Nanobody substitutions against a HEPN domain protein from Pararhodospirillum

The site on this Pararhodospirillum HEPN domain-containing protein posed a mixed chemical problem. Its helices and adjoining loop placed nonpolar side chains among acidic and basic ones, so a binder had to cover greasy surface without stranding nearby charges. All structures and outcomes here came from model predictions rather than experiments.

Target sequence: MTLVVNETPGARKSRQQIYDGARGYHLRAEQFAQDNQRPSLIFNVGSVAIEHYLVALCAAHGRMPLNHTYTDLLETVEEVTTLPDSLADEIRALDRIFGLCSLEHYHHGTPEEEDAQTVLRLCRALHDLVPCPDPVPG

Starting nanobody: EVQLVESGGGQVETGGSLRLSCQASGSTDSIRLVAWFRQRPGKEREFVATIRRRSGSTTYGSSVKGRFTISRDNAKSTVYLQMNSLKPEDTAVYYCYAILADGSSWGQGTQVTVSS

Structure prediction before any mutation:
Amino acid sequence: MTLVVNETPGARKSRQQIYDGARGYHLRAEQFAQDNQRPSLIFNVGSVAIEHYLVALCAAHGRMPLNHTYTDLLETVEEVTTLPDSLADEIRALDRIFGLCSLEHYHHGTPEEEDAQTVLRLCRALHDLVPCPDPVPG
Amino acid sequence: EVQLVESGGGQVETGGSLRLSCQASGSTDSIRLVAWFRQRPGKEREFVATIRRRSGSTTYGSSVKGRFTISRDNAKSTVYLQMNSLKPEDTAVYYCYAILADGSSWGQGTQVTVSS
Repeated sequence: MTLVVNETPGARKSRQQIYDGARGYHLRAEQFAQDNQRPSLIFNVGSVAIEHYLVALCAAHGRMPLNHTYTDLLETVEEVTTLPDSLADEIRALDRIFGLCSLEHYHHGTPEEEDAQTVLRLCRALHDLVPCPDPVPG
Repeated sequence: EVQLVESGGGQVETGGSLRLSCQASGSTDSIRLVAWFRQRPGKEREFVATIRRRSGSTTYGSSVKGRFTISRDNAKSTVYLQMNSLKPEDTAVYYCYAILADGSSWGQGTQVTVSS
């Protein structure tokens, strides 16, 4: 994984904020699952975490995607690094079936517990792939 | 690990019918949901239908609802897609896809060609 060389402090702060956002949504989804919250809530919060992890991965390589559709995010990620094939396939499939956007207007049916578990697994895989930025002073 | 093999594709005239099969092998108890997708010429892969392995609940894409029926035979580890009232716009490679407890799997696809 290739990181940006000579990154400005402003760009590093933005990248840190994106990464912190992804972690926040991911940990919240994990807590909702531990609290036995309804599967659609876990799915929705976890899908936002997936989005932010993908943006963070692009930003770690000096790229900002044009928009946050999952198609564009995955294309941008695949231009700058290699994802495990099954990871990218699973994200695309969940997006096509349910829609991984922040809105609860699911394309085809409502997520169930098994779908929430899948989203959490994808969050964990992405967490393992995204470099943690150095903290920004001040 | 699950392997998926599609069959039943072919050429049919407008208004005709075809039945696709997706046979699963391997750790088939891990299958949570099976979906059919299709890729029309020059288009991205799009959703067709799903069926949940345990409950049997189904969903359909708007362009196929009322014409296509997804079903399953868990004893044979097989999912079917009955396609009726076929149109030239249904011409595509049809893919079977399974969401598993820990991962997912694609089939290799089967070509469906609907002639006018």

Numbering is sequential along each chain, without an antibody scheme. Substituted residues always belong to the binder, and their contact partners to the target. Each mutant was built from and compared with the reference, the best design up to that point.

1. Leu33 to Asn (CDR1) was paired with Gly103 to Asp (CDR3). The leucine had grazed target Ile97 and Asp115, and the glycine Glu90 and Arg121. Predicted affinity after these substitutions was greatly reduced. No reliable pose emerged; an acid near Glu90 or lost nonpolar surface near Ile97 could have been responsible.

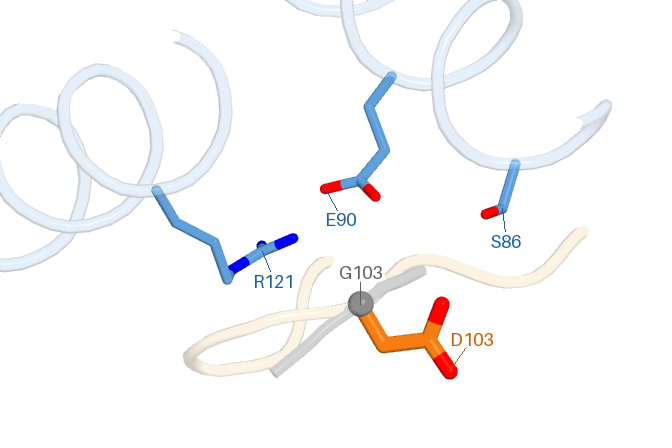
Gly103 to Asp, laid onto the earlier pose near target Ser86, Glu90 and Arg121, with the old side chain gray, the new orange and target residues blue. Only one of the repeated predictions is pictured each time, with dashes for its possible hydrogen bonds; the discussion ignores those that don't recur across predictions.

2. Ala35 to Asn (CDR1) came with Ser104 to Arg (CDR3). Ala35 had brushed target Ile97, while Ser104 rested on Glu90. The mutant showed much poorer predicted binding and could not be placed confidently. Arginine might have complemented Glu90, but its bulk, or a polar amide beside Ile97, may have fitted badly.

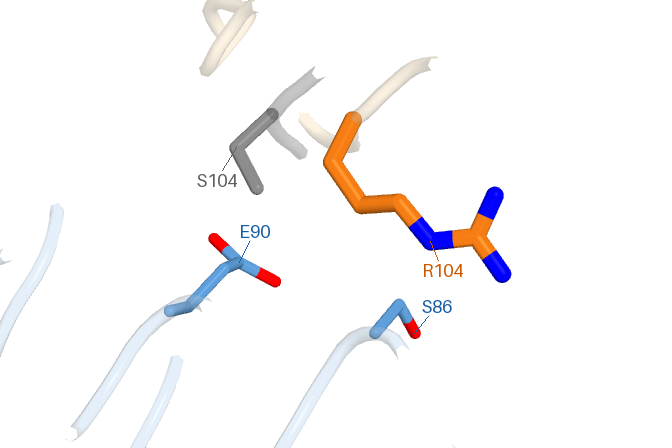
Ser104 to Arg beside target Ser86 and Glu90.

3. Arg32 to Lys (CDR1) and Leu100 to Ile (CDR3) altered a residue lying against target Glu114 and another skimming Arg121. Swapped into the reference, they impaired predicted binding. Lys32 still met Glu114, Ile100 made no lasting contact, and binder Glu44 gained a salt bridge to target Arg96. These small differences did not clearly explain the decline.

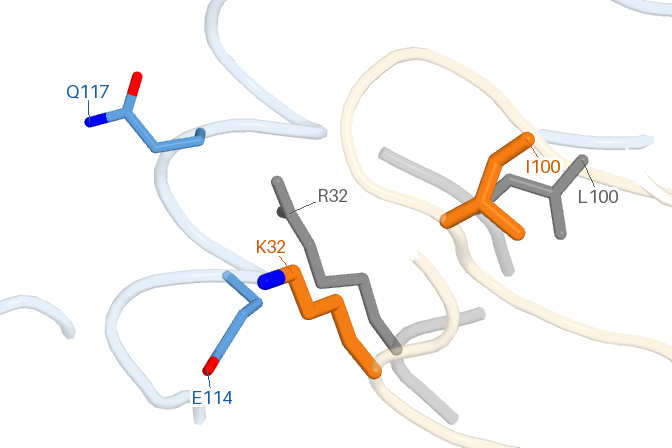
Arg32 to Lys and Leu100 to Ile, with target Glu114 and Gln117.

4. Arg54 to Lys and Ser57 to Gly changed two CDR2 residues that had no persistent target contact. Carrying both, the binder improved in predicted binding and became the reference. Lys54 lay against Glu114 and hydrogen-bonded to it through backbone, while Gly57 brushed Glu112. Binder Ser55 gained a hydrogen bond to Glu112, Ser104 a backbone bond to Ser86, and Phe47 contact with Arg96. Together the substitutions may have let CDR2 settle against the acidic patch.

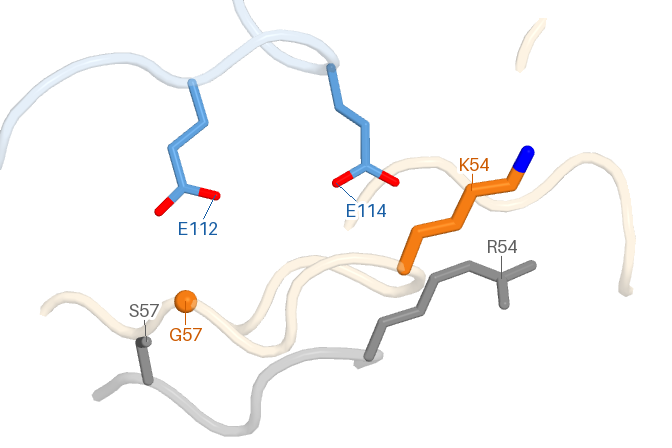
Arg54 to Lys and Ser57 to Gly, with target Glu112 and Glu114.

5. Arg32 to Asn was combined with Arg52 to Asn (CDR2). Arg32 had lightly touched target Glu114, Gln117 and Thr118. Arg52 had formed salt bridges with Glu112 and Asp115, leaned on Glu114 and hydrogen-bonded to the Thr110 backbone. When the pair was modeled, the complex was severely destabilized, with no dependable pose. Losing the richer network of Arg52 seemed the likelier cause.

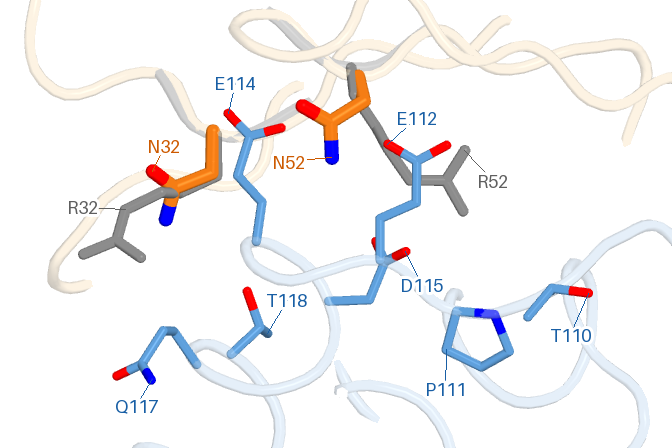
Arg52 to Asn and Arg32 to Asn, laid onto the earlier pose near target Glu112, Glu114 and Asp115.

6. Asp102 to Ser and Ser104 to Asp moved a negative charge along CDR3. Asp102 had grazed target Arg121; Ser104 had bonded to Ser86 and rested on Glu90. With both in the sequence, expected affinity was lower. In a shifted pose, Ser102 brushed Ser86 and Glu90, and Asp104 met Ala93 and formed a salt bridge with Arg96. Binder Arg32 gained bonds to Asp115 and Thr118, and Leu33 reached Ile97. However, framework Phe37 left Ala93 and Phe47 left Arg96 and Ile97, possibly costing more than was gained.

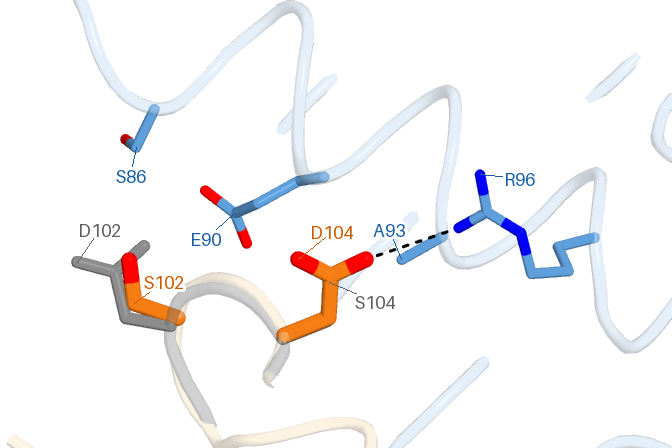
Ser104 to Asp and Asp102 to Ser near target Ser86, Glu90, Ala93 and Arg96, with the old binder laid onto the new pose.

7. Leu100 to Trp and Asp102 to Tyr put aromatic rings in CDR3. Leu100 had made a backbone hydrogen bond with target Arg121, which Asp102 grazed. Predicted affinity after these substitutions was essentially unchanged, and the reference stayed. Tyr102 lay against Arg121, while Trp100 found no stable partner. The pose shifted with the same gains and losses elsewhere as in mutant 6, so the lost phenylalanine contacts did not alone determine the outcome.

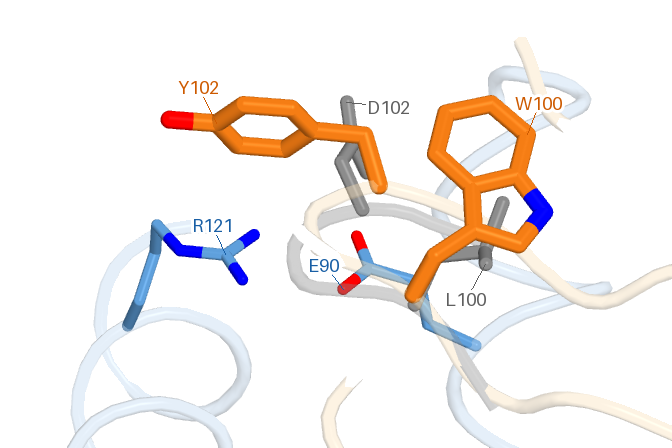
Asp102 to Tyr and Leu100 to Trp near target Glu90 and Arg121, with the old binder laid onto the new pose.

8. Arg52 to Pro accompanied Gly103 to His. Arg52 had engaged target Thr110, Glu112, Glu114 and Asp115, while Gly103 skimmed Ser86, Glu90 and Arg121. This mutant showed far poorer predicted binding. It adopted a different pose, with Pro52 lacking lasting contact and His103 just reaching Arg121. Proline offered the acids no charge and may also have distorted CDR2.

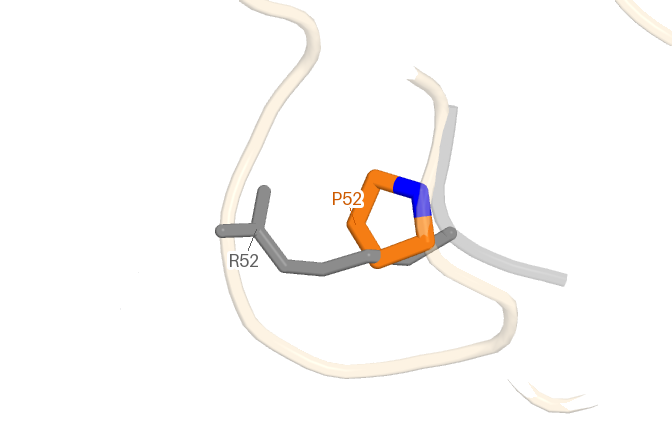
Arg52 to Pro, with the old binder laid onto the new pose and no target residue close enough to draw.

9. Lys54 to Tyr and Gly103 to Tyr replaced a partner of target Glu114 and the glycine near Ser86, Glu90 and Arg121. Introduced into the reference, they sharply impaired predicted binding, leaving no credible pose. All three replacements of Gly103 had fared badly, suggesting a need for little bulk or a flexible backbone, though none was tested alone.

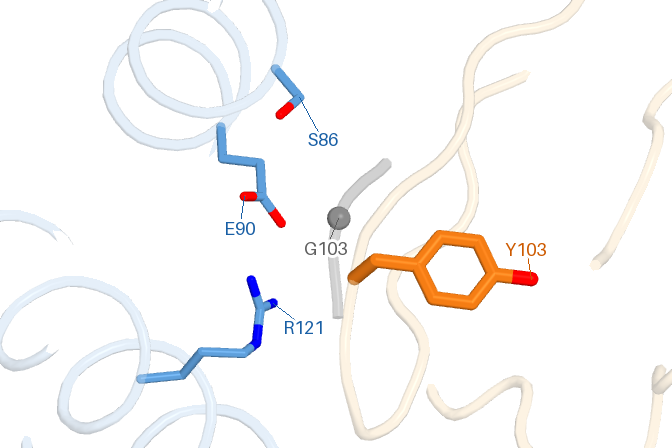
Gly103 to Tyr among target Ser86, Glu90 and Arg121.

10. Arg32 to Asn was joined by Gly57 to Arg. Arg32 had loosely touched target Glu114, Gln117 and Thr118, and Gly57 had brushed Glu112. With this pair, the binder improved in predicted binding and became the reference. Asn32 rested on Glu114, Arg57 formed a salt bridge with Glu112, and binder Arg52 added one with Glu114. Better charge pairing plausibly outweighed the lost contacts of binder Phe47 with Arg96, Ser55 with Glu112 and Leu100 with Arg121. The result also pointed to position 52 as the trouble in mutant 5.

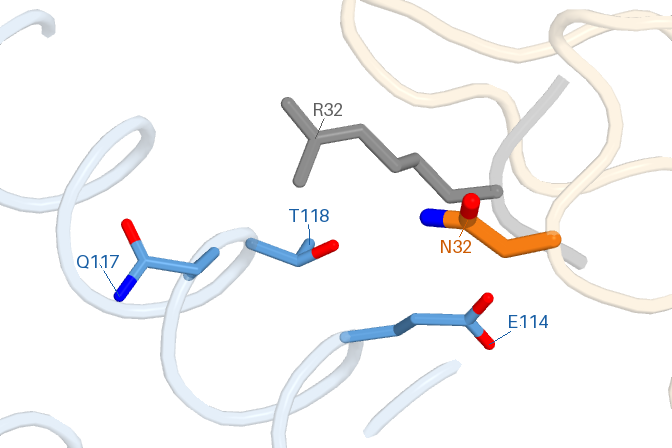
Arg32 to Asn beside target Glu114, Gln117 and Thr118.

11. Arg52 to Asn was tried with Ser55 to Lys (CDR2). Arg52 had bridged target Glu112, Glu114 and Asp115, whereas Ser55 had no regular partner. In the model, the complex was strongly destabilized and its pose uncertain. A nearby lysine apparently could not replace the charge at position 52.

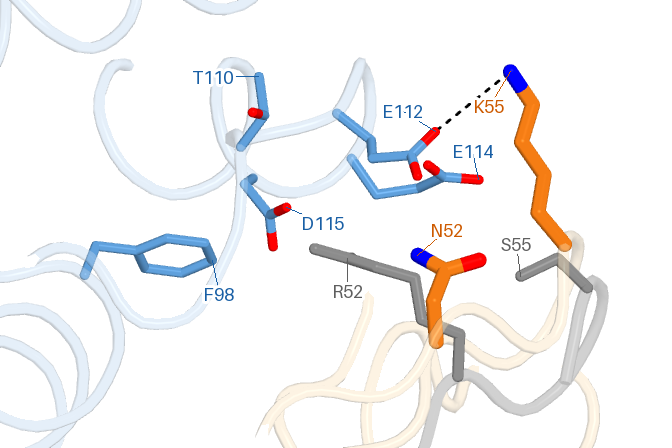
Arg52 to Asn and Ser55 to Lys, with target Glu112, Glu114 and Asp115.

12. Asn32 to His and Arg52 to Lys changed the residue resting on target Glu114 and the one bridging all three acids. Once both were present, expected affinity was about the same, and the reference was kept. His32 retained Glu114 and hydrogen-bonded to Thr118; Lys52 bridged Glu112 and Asp115. Binder Phe47, Lys54 and Ser55 regained Arg96, Glu114 and Glu112 respectively, while Arg45 lost its bond to Arg96, and Phe47 and Thr59 left His108. Keeping the positive charge probably preserved the essential pairing.

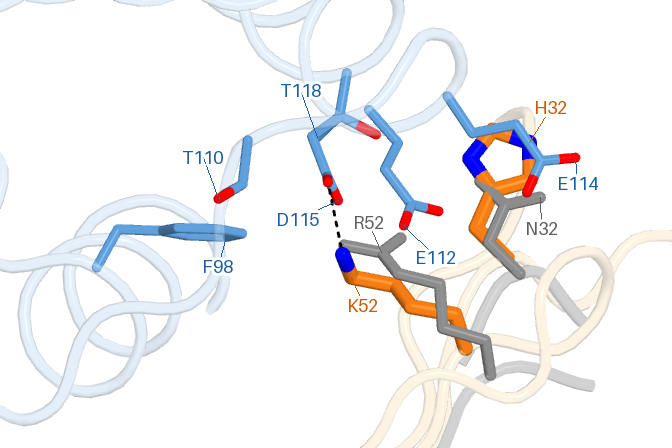
Arg52 to Lys and Asn32 to His, with target Glu112, Glu114, Asp115 and Thr118.

13. Arg52 to Phe came with Ile99 to Val (CDR3). Arg52 had paired with the three target acids, and Ile99 had grazed Leu94, Ile97 and Thr118. Predicted affinity after these substitutions fell steeply, and no trustworthy pose remained. A neutral ring likely left the carboxylates uncompensated, although the smaller valine may have contributed.

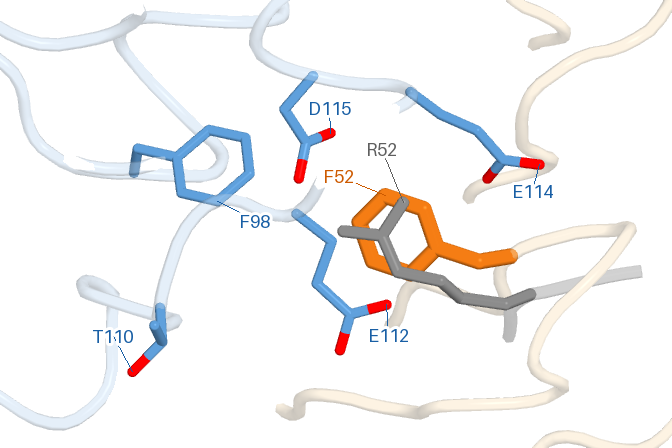
Arg52 to Phe near target Phe98, Glu112, Glu114 and Asp115.

14. Arg52 to Lys was paired with Tyr97 to Arg (CDR3). Arg52 had held the acidic cluster, and Tyr97 had covered target Ala93. The mutant showed much poorer predicted binding, without a settled pose. Since Lys52 had been tolerated in mutant 12, suspicion fell on binder Arg97, which would have put charge over a nonpolar spot near target Arg96.

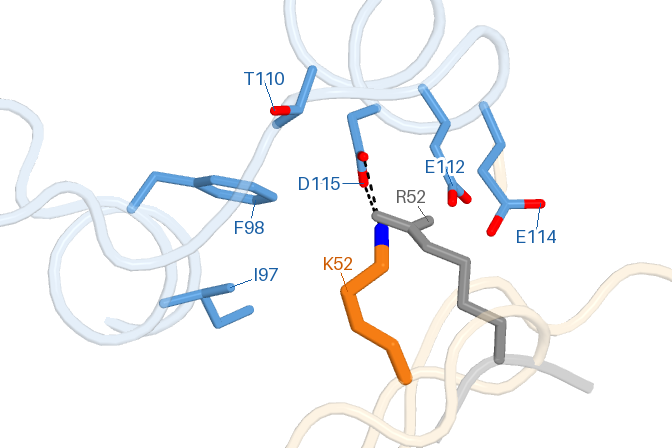
Arg52 to Lys near target Glu112, Glu114 and Asp115.

15. Asn32 to Arg and Thr59 to Gln (CDR2) replaced residues lying against target Glu114 and His108 respectively. Placed in the reference, they heavily impaired predicted binding. Arg32 still met Glu114, and Gln59 bonded to the His108 backbone and touched Gly109. Binder Thr50 lost Ile97, however, and Arg52 lost its Glu114 bridge. The longer side chains may have unseated CDR2.

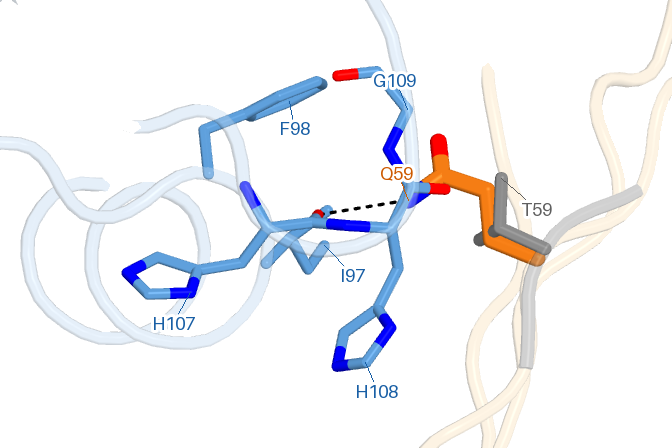
Thr59 to Gln near target Ile97, His108 and Gly109.

16. Ala35 to Tyr accompanied Arg52 to Ile. Ala35 had skimmed target Ile97, and Arg52 had bridged the three acids. Carrying these, the binder was severely impaired in predicted binding and had no convincing pose. Isoleucine could not pair with carboxylates, and tyrosine may have crowded the space beside Ile97.

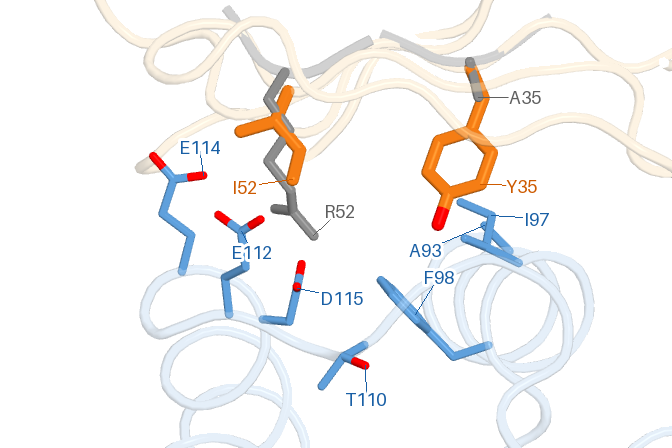
Arg52 to Ile and Ala35 to Tyr, laid onto the earlier pose near target Ile97, Glu112, Glu114 and Asp115.

17. Asn32 to Arg was combined with Arg57 to His. Asn32 had rested on target Glu114, and Arg57 had formed a salt bridge with Glu112. When these were modeled, the complex was greatly destabilized. Arg32 kept Glu114 and His57 hydrogen-bonded to Glu112, while binder Leu100 and Ser104 gained bonds to Arg121 and Ser86. As in mutant 15, Arg52 lost its Glu114 bridge, hinting that Arg32 interfered with it. Trading the Arg57 salt bridge for a hydrogen bond may also have hurt.

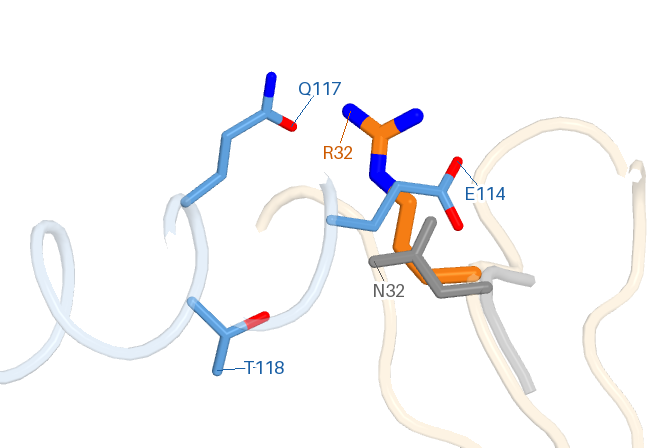
Asn32 to Arg beside target Glu114, Gln117 and Thr118.

The best design overall was mutant 10, which differed from the start by Arg32 to Asn, Arg54 to Lys and Ser57 to Arg. Its predicted binding was far better than the starting nanobody's, and its interface was modeled with confidence.

Final sequence: EVQLVESGGGQVETGGSLRLSCQASGSTDSINLVAWFRQRPGKEREFVATIRRKSGRTTYGSSVKGRFTISRDNAKSTVYLQMNSLKPEDTAVYYCYAILADGSSWGQGTQVTVSS

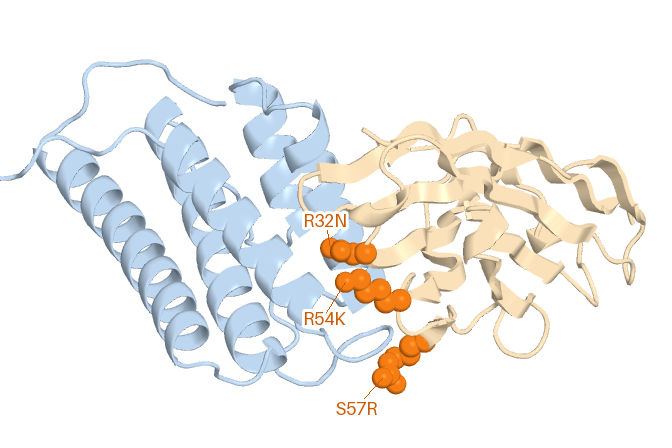
The final complex, with the target pale blue, the binder pale orange and side chains that differ from the start as orange spheres.

The predictions favored positive charge in CDR2 facing target Glu112, Glu114 and Asp115. Binder position 52 suited Arg, with Lys tolerated in one pairing, and every mutant with a neutral residue there fared far worse. Arg57 together with a neutral Asn32 served the same patch well.

The favored design also covered target Ala93, Arg96 and Ile97 with binder Phe37, Phe47, Thr50 and Tyr97, and His108 with Phe47 and Thr59. Around these, binder Arg45 and Ala101 made backbone hydrogen bonds with Arg96 and Arg121, Trp106 bonded to Asp89, and Ser104 rested on Glu90.

With the caveat that substitutions always came in pairs, the predictions favored keeping binder Ala35, Gly103 and Ser104 small, avoiding charge at binder position 97, and not trading established packing or salt bridges for an extra polar contact.